The beta subunit of an aromatic-ring-hydroxylating dioxygenase from Sulfolobaceae presents a site where aromatic rings and leucines lie among charged side chains and serines. A binder has to cover the greasy surfaces without stranding the polar groups between them.

Target sequence: MNIQELFYHIYNFEITEAELLDAEDYNRWLMLLDDDYEYYIIEGETRQGKKLDFSNRKLLFYADKSKWKLFIDRLLSSYGWSYQYAQTKTRRIVGNIRILERKENNVVYVTSNILVLRFNAEDIKEYPTLISGKREDTLRIYGDNEVKIVKRIVYLDSTSYPSYNLYFPL

Starting antibody Fv: VH: QVQLVQSGAEVKKPGASVKVSCKASGYIFIAYPIHWVRQAPGQGLEWMGYIDPYIGITKYNEKFKGKATMTSDTSASTAYMELSSLRSDDTAVYYCARDVGPALFFIYWGQGTTVTVSS VL: DIVMTQSPSTLSASVGDRVTITCKASQSVYSFLAWYQQKPGKAPKLLISDASILQSGVPSRFSGSGSGTEFTLTISSLQPDDFATYFCQQTYDFPLTFGQGTKLEIK

The two are predicted to dock like this:
């Protein structure tokens, strides 16, 4: 696969993931995750003094595939109905998608920006809650051009982000 | 800012009932279950159950079925827990707490309501 | 029910000490464990979620580790404000259950 075909497949994958999450198709979204999937949310860079520094970033959230499956099973159960109903609309905008590196064993490193708009169906809010950040993805391409996420690191732009918004995939 | 404000302390006789309130503010009330946790004097914490205020579904710890009744009033953003047929071993501090979605740990707690049952 | 057992029940220590509190689950709870601090007359305060994730505003001297059935809370250099009771809670399955508590006292 040449680099242009690879980018097209990666782009479509990133968009498909966002569409599945916005459609709340969590079971199909789980199928996009590699068995060894790891997910990190890290505190966005606040300049330490005068320069960008990622070395001492606070870990805000971690999950593997089984943890997401447990959370999703809860969301689909009677426990999660308040939560799902009140936050029934999201719009994910994925942009600035760039292939950083193509590795052996069909591994690809990809960066993107993520913006999630969350609308509460039960509230007369004039504007959505906004969540923005940078994502660093490790993707694996399998023999039939199937793509899976092996690792996602999300660098959130705000450290005052309400904790309840961290328990949804970004 | 998320807040849970509970009703004041209660002193009751054995056999009476008590209804503790938990008024929520700073978030969309129907978006999160409210949990109840008790702490007997000098003892640890016991999870009593939750109410999902959107459709009124409750889940009780089996230990408290028949003792506790959890309800909510969406228009008042308030959850309630009623204890019936009070006994001296129902003397405890009762907390309401809100989870953060599917994670089932509690960042937001009410200040606690002391219920004292004495003859 | 998943039984959570803390040890020790009471711990005497001095300012500056490194202290470790353990929590054992009767079955695997994977990484679904929280730690709370409680001072007399106050509601519990969440310190750590998901076994090891430090909550916002909690001093970095607190850390958590473990998975499966055994978990530890560590305070690397004890401060006067840290004398309190500590609870673990499994967040894996209903009914939610807490450890019986560890009281950290000044020596």
């Amino acid at each position: 696969m040449n680099i242009q075909e690879l980018f097209y497949h990666i782009y479509n994958f990133e968009i498909t993931e966002a569409e599945l999450l916005d459609a709340e198709d969590y079971n199909r979204w789980l199928m996009l995750l590699d068995d060894d999937y790891e997910y990190y949310i890290i505190e966005g860079e606040t300049r330490q003094g005068k320069k960008l520094d990622f070395s001492n970033r606070k870990l805000l959230f971690y999950a593997d595939k089984s943890k997401w499956k447990l959370f999703i099973d809860r969301l689909l159960s009677s426990y999660g109905w308040s939560y799902q109903y009140a936050q029934t609309k999201t719009r994910r905008i994925v942009g600035n998608i760039r292939i950083l590196e193509r590795k052996e064993n069909n591994v690809v490193y990809v960066t993107s920006n993520i913006l999630v708009l969350r609308f509460n169906a039960e509230d007369i809010k004039e504007y959505p809650t906004l969540i923005s950040g940078k994502r660093e993805d490790t993707l694996r391409i399998y023999g039939d051009n199937e793509v899976k996420i092996v690792k996602r690191i999300v660098y959130l732009d705000s450290t005052s982000y309400p904790s309840y918004n961290l328990y949804f995939p970004l | 800012q998320v807040q849970l404000v509970q009703s004041g302390a209660e002193v009751k006789k054995p056999g009476a009932s008590v209804k503790v309130s938990c008024k929520a503010s700073g978030y969309i009330f129907i978006a999160y279950p409210i949990h109840w946790v008790r702490q007997a004097p000098g003892q640890g914490l016991e999870w009593m159950g939750y109410i999902d205020p959107y459709i009124g579904i409750t889940k009780y710890n089996e230990k408290f079925k028949g003792k506790a009744t959890m309800t909510s009033d969406t228009s008042a953003s308030t959850a309630y827990m009623e204890l019936s047929s009070l006994r001296s071993d129902d003397t405890a501090v009762y907390y309401c707490a809100r989870d953060v979605g599917p994670a089932l740990f509690f960042i937001y707690w009410g200040q606690g309501t002391t219920v004292t049952v004495s003859s | 029910d998943i039984v959570m057992t803390q040890s020790p029940s009471t711990l005497s220590a001095s300012v500056g000490d490194r202290v470790t509190i353990t929590c054992k689950a009767s079955q695997s709870v994977y990484s679904f464990l929280a730690w709370y601090q409680q001072k007399p007359g106050k509601a519990p305060k969440l310190l750590i979620s998901d076994a090891s994730i430090l909550q916002s505003g909690v001093p970095s001297r607190f850390s958590g580790s473990g998975s499966g059935t055994e978990f530890t809370l560590t305070i690397s250099s004890l401060q006067p404000d840290d004398f309190a009771t500590y609870f673990c809670q499994q967040t894996y399955d209903f009914p939610l259950t807490f450890g019986q508590g560890t009281k950290l006292e000044i020596k």

All structures and outcomes here are a model's predictions, plausible but not verified by measurement. Numbering runs sequentially along each chain. Antibody residues are marked heavy or light, and unmarked residues belong to the target. The baseline is the best design so far.

## Mutant 1

Light Phe32Tyr adds a hydroxyl to a ring resting against Lys67 and Leu70. The computed effect is neutral, and the baseline stands. Tyrosine keeps both contacts, and its hydroxyl appears to find no partner.

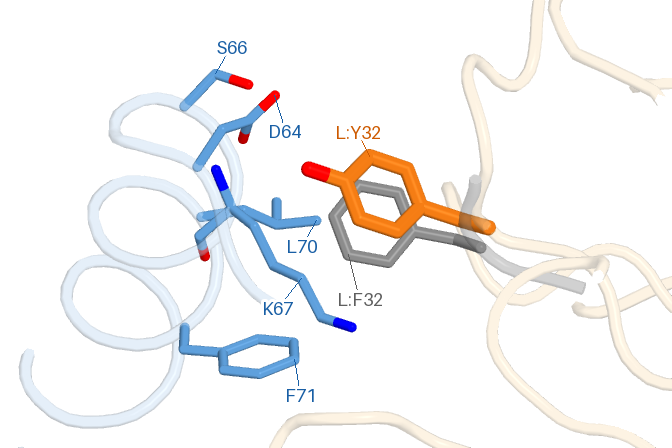
Light Phe32Tyr beside Lys67 and Leu70, with the old side chain gray, the new one orange and target residues blue. Each close-up shows one of several predicted models, with close polar atoms joined by dashes; a bond that most other predictions lack is treated as absent in the text.

## Mutant 2

Heavy Asp99Val removes a hydrogen bond to Tyr79, and heavy Gly101Asn enlarges a residue grazing Tyr79 and Tyr83. Light Asp50Lys reverses a charge bonded to Lys67 and Tyr167, while light Ile53His alters a contact with Leu59 and Leu60. The predicted loss is large, and the set is dropped. No reliable pose emerges, though repulsion from Lys67 and the missing Tyr79 bond are plausible causes.

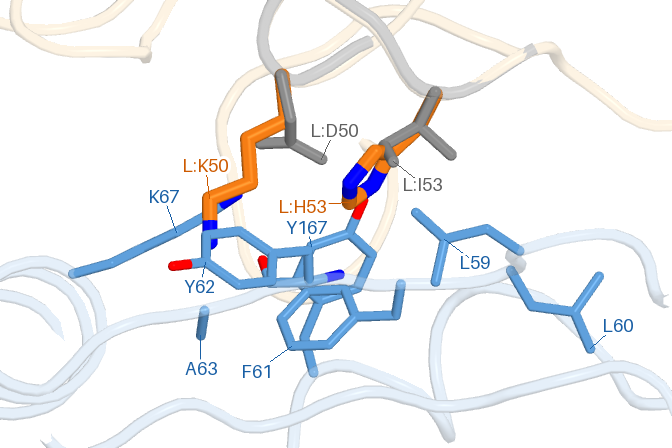
Light Asp50Lys and Ile53His, laid onto the earlier pose, near Leu59, Leu60, Lys67 and Tyr167.

## Mutant 3

Light Ser31Asp changes a serine that only brushes Lys67. It is computed to be favorable and enters the baseline. The aspartate forms a salt bridge with Lys67, so the gain likely comes from giving this lysine another acidic partner alongside light Asp50.

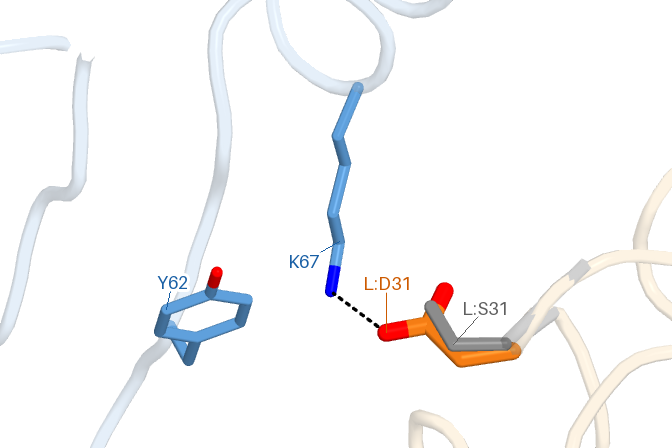
Light Ser31Asp with Tyr62 and Lys67.

## Mutant 4

Heavy Tyr32Ile replaces a ring lying against Tyr83, and heavy Asp52Ile removes hydrogen bonds to Ser82. The prediction hardly moves, so neither is kept. Heavy Ile32 still meets Tyr83 and heavy Ile52 reaches Tyr79, suggesting that nonpolar contact offsets the lost bonds.

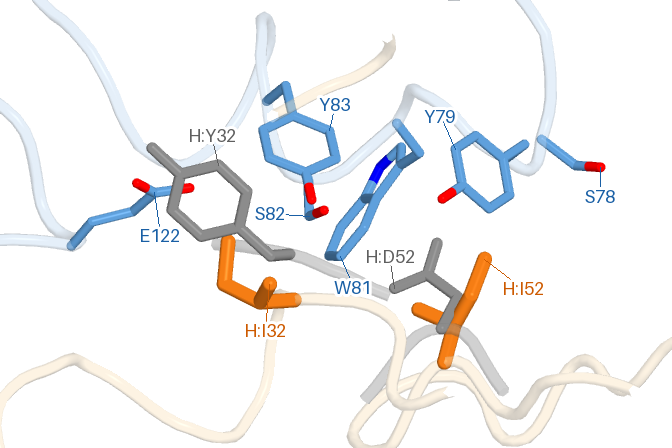
Heavy Asp52Ile and Tyr32Ile around Tyr79, Ser82 and Tyr83.

## Mutant 5

Heavy Phe105Arg replaces a ring contacting Tyr167, and heavy Tyr108Glu changes a residue skimming Pro162. Together they are computed to be strongly unfavorable and are discarded. The arginine touches Tyr164 and Tyr167 and bonds to Ser163, but the glutamate has no stable partner, the pose shifts, and heavy His35 loses its Tyr79 hydrogen bond. Charge may be poorly tolerated among these rings.

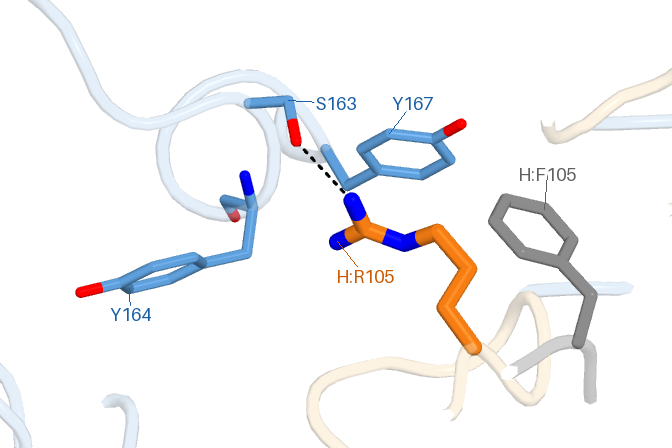
Heavy Phe105Arg with Ser163, Tyr164 and Tyr167.

## Mutant 6

Heavy Ala31Ser alters a marginal contact near Tyr83. With it come heavy Tyr54Leu at Ser82 and Tyr85, heavy Ile55Asn at Trp81, and heavy Leu104Gly at Arg74 and Tyr79. A predicted loss leaves the baseline unchanged. The serine stays marginal and the other three positions largely disengage, so reduced hydrophobic coverage is the likely cost.

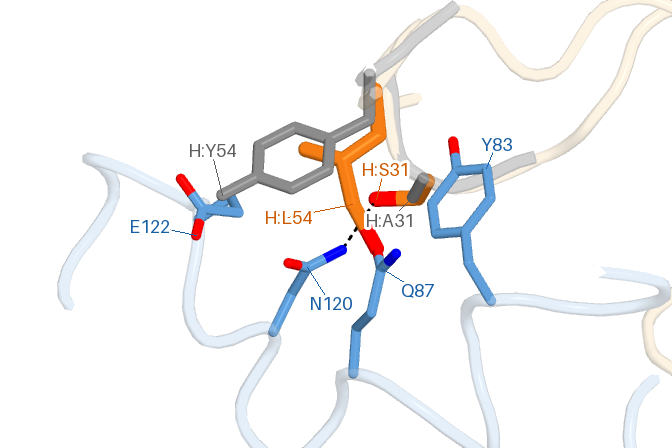
Heavy Tyr54Leu and Ala31Ser with Tyr83, Gln87, Asn120 and Glu122, the old binder laid onto the new pose.

## Mutant 7

Heavy Tyr54Leu, at Ser82 and Tyr85, now accompanies heavy Pro102Phe, whose proline touches Arg74, Leu75 and Tyr79. The pair is computed to be about neutral and is not adopted. Leucine preserves the old contacts, while phenylalanine adds Phe71 and Tyr83 and retains the backbone bond to Arg74. The contacts do not explain why broader coverage brings no gain.

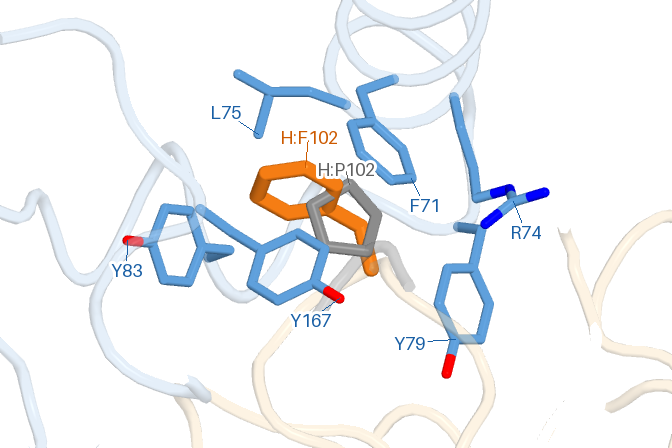
Heavy Pro102Phe among Phe71, Arg74, Leu75, Tyr79 and Tyr83.

## Mutant 8

Heavy Ala31Trp and Gly101Thr enlarge small residues grazing Tyr83. Heavy Leu104Tyr puts a ring where leucine meets Arg74 and Tyr79, and light Ile53Phe does likewise at Leu59 and Leu60. A large predicted loss rules the set out. The model cannot place this antibody confidently; the combined bulk may prevent a close fit.

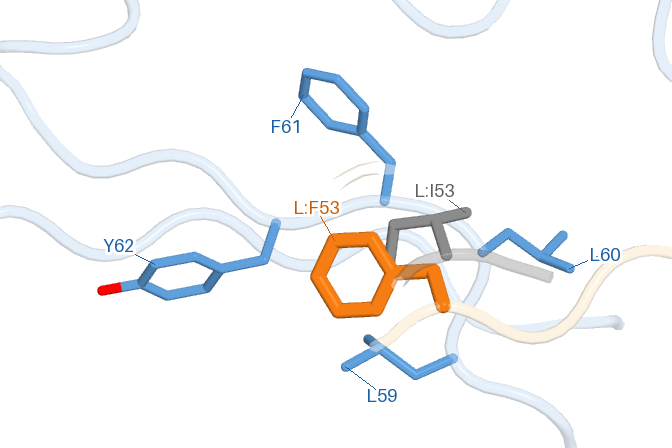
Light Ile53Phe near Leu59, Leu60, Phe61 and Tyr62.

## Mutant 9

Heavy Tyr50Leu and Phe105Tyr change rings that lean on Tyr79 and Tyr167, respectively. The combination is computed to be unfavorable, and the baseline holds. The leucine makes no lasting contact and the tyrosine scarcely reaches Tyr167. Either weakened aromatic contact could be responsible.

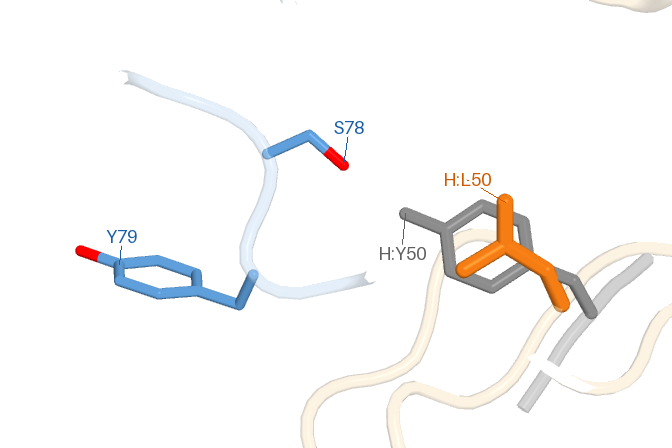
Heavy Tyr50Leu beside Ser78 and Tyr79.

## Mutant 10

Heavy Asp99Arg replaces the acid bonded to Tyr79, and light Ser56Glu changes a residue on the fringe of Lys58. Both are rejected after a large predicted loss. The new side chains make only glancing contacts, and heavy His35 also loses its bond to Tyr79. Disrupted hydrogen bonding around that tyrosine is the likeliest explanation.

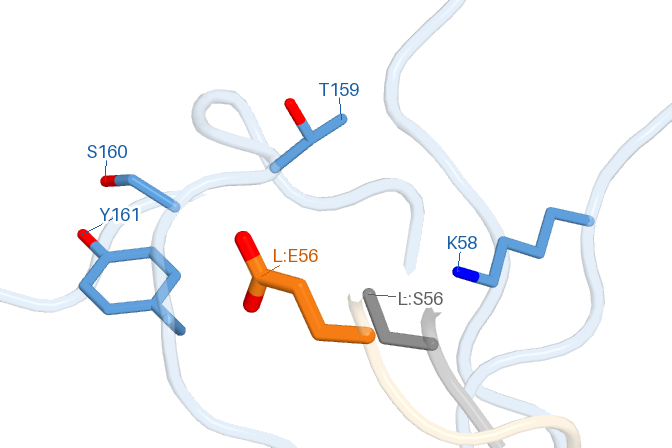
Light Ser56Glu with Lys58, Ser160 and Tyr161.

## Mutant 11

Heavy Asp52Asn neutralizes a hydrogen-bond partner of Ser82, and light Phe32Leu shrinks a residue touching Lys67, Leu70 and Phe71. The result is a predicted gain, and both carry forward. The asparagine still bonds to Ser82 and also reaches the backbone of Ser78 and Tyr79, while the leucine retains Lys67 and Phe71. Unlike a carboxylate, an amide can donate hydrogen bonds, which may suit this loop, although neither mutation is tested alone.

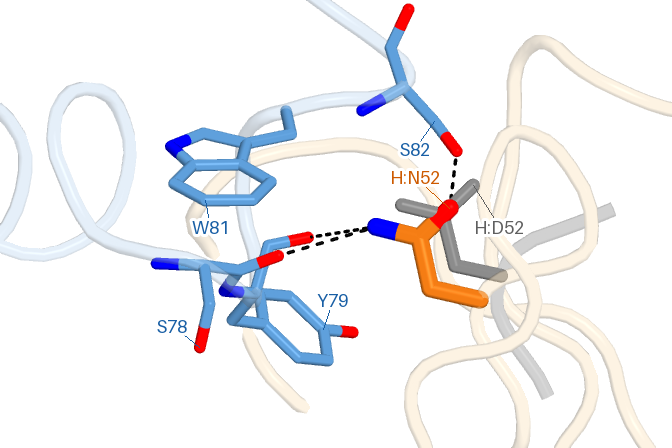
Heavy Asp52Asn with Ser78, Tyr79, Trp81 and Ser82.

## Mutant 12

Heavy Ile55Val trims a side chain against Trp81, and light Asp31Ser takes away an acid paired with Lys67. This is computed to be unfavorable, so the baseline stays. Valine still touches Trp81, but the salt bridge disappears. Given mutant 3, that bridge probably accounts for much of the loss.

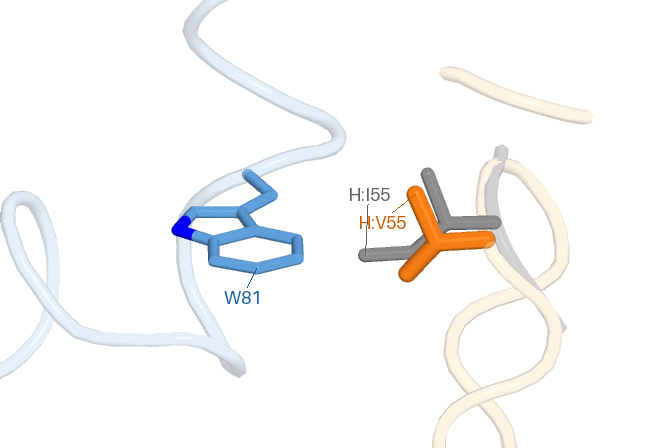
Heavy Ile55Val next to Trp81.

## Mutant 13

Heavy Tyr27Lys changes a contact with Glu122, and heavy Ile57Glu one with Ser78 and Trp81. Heavy Gly101Leu adds a side chain where the backbone bonds to Tyr83, and heavy Tyr108Leu removes a hydrogen bond to Tyr164. All four join the baseline on a predicted gain.

Heavy Leu101 settles against Tyr79 and Tyr83, and heavy Glu57 hydrogen-bonds to Ser78. Heavy Lys27 only grazes the target, and heavy Leu108 has no steady contact. The new packing and hydrogen bond are plausible contributors, but their effects cannot be separated.

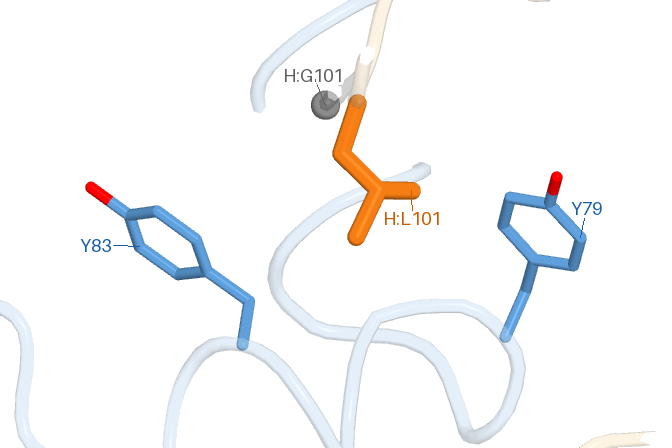
Heavy Gly101Leu with Tyr79 and Tyr83.

## Mutant 14

Heavy Tyr50Phe and Ile55Val pare down residues touching Tyr79 and Trp81, respectively. Light Ser49Phe alters a framework residue just reaching Tyr167, and light Leu54Asp one skimming Lys58 and Ser163. A predicted loss follows, and none is kept. Both heavy contacts persist, light Phe49 meets Ser163 and Tyr167, and light Asp54 touches Lys58. The cost may lie elsewhere, since Glu122 loses its salt bridge with heavy Arg98 and its contact with heavy Tyr32.

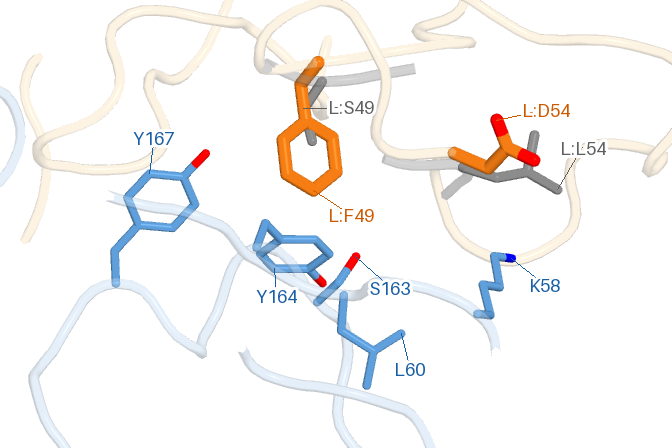
Light Ser49Phe and Leu54Asp near Lys58, Ser163 and Tyr167.

## The resulting design

Mutant 13 is the best overall, a large predicted gain over the start. It carries heavy Tyr27Lys, Asp52Asn, Ile57Glu, Gly101Leu and Tyr108Leu, with light Ser31Asp and Phe32Leu.

Final sequence: VH: QVQLVQSGAEVKKPGASVKVSCKASGKIFIAYPIHWVRQAPGQGLEWMGYINPYIGETKYNEKFKGKATMTSDTSASTAYMELSSLRSDDTAVYYCARDVLPALFFILWGQGTTVTVSS VL: DIVMTQSPSTLSASVGDRVTITCKASQSVYDLLAWYQQKPGKAPKLLISDASILQSGVPSRFSGSGSGTEFTLTISSLQPDDFATYFCQQTYDFPLTFGQGTKLEIK

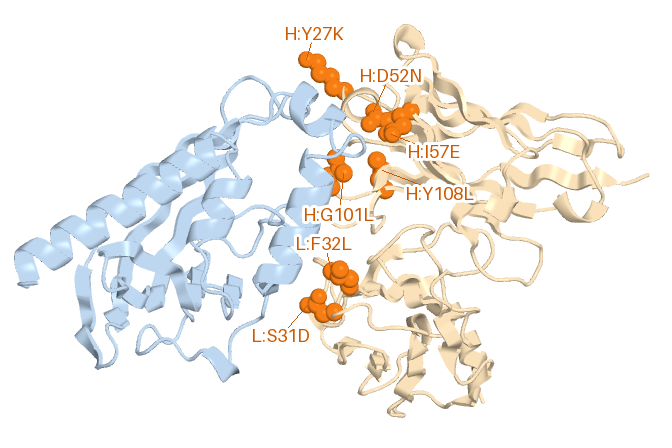
The final complex, with the target pale blue, the antibody pale orange and side chains that differ from the start as orange spheres.

## What the target wants

The predictions favor surrounding Tyr79 with hydrogen-bond partners, heavy His35 and Asp99, and with nonpolar surface from heavy Tyr50, Leu101 and Leu104. Nearby, Ser78 accommodates polar groups at heavy 52 and 57, and Trp81 an isoleucine at heavy 55. Lys67 favors acids at light 31 and 50, the former being the only gain isolated by a single mutation. Tyr164 and Tyr167 appear best served by phenylalanine at heavy 105. Arg74 is held through backbone bonds from heavy 102 and light 91 and 92, and Glu122 pairs with heavy Arg98.

The predictions disfavor replacing the acids at heavy 99 or light 50, putting charge at heavy 105, stripping hydrophobic side chains from the heavy loops, and adding several bulky groups at once. Each of these warnings rests on combined mutations, so the share of any one position remains uncertain.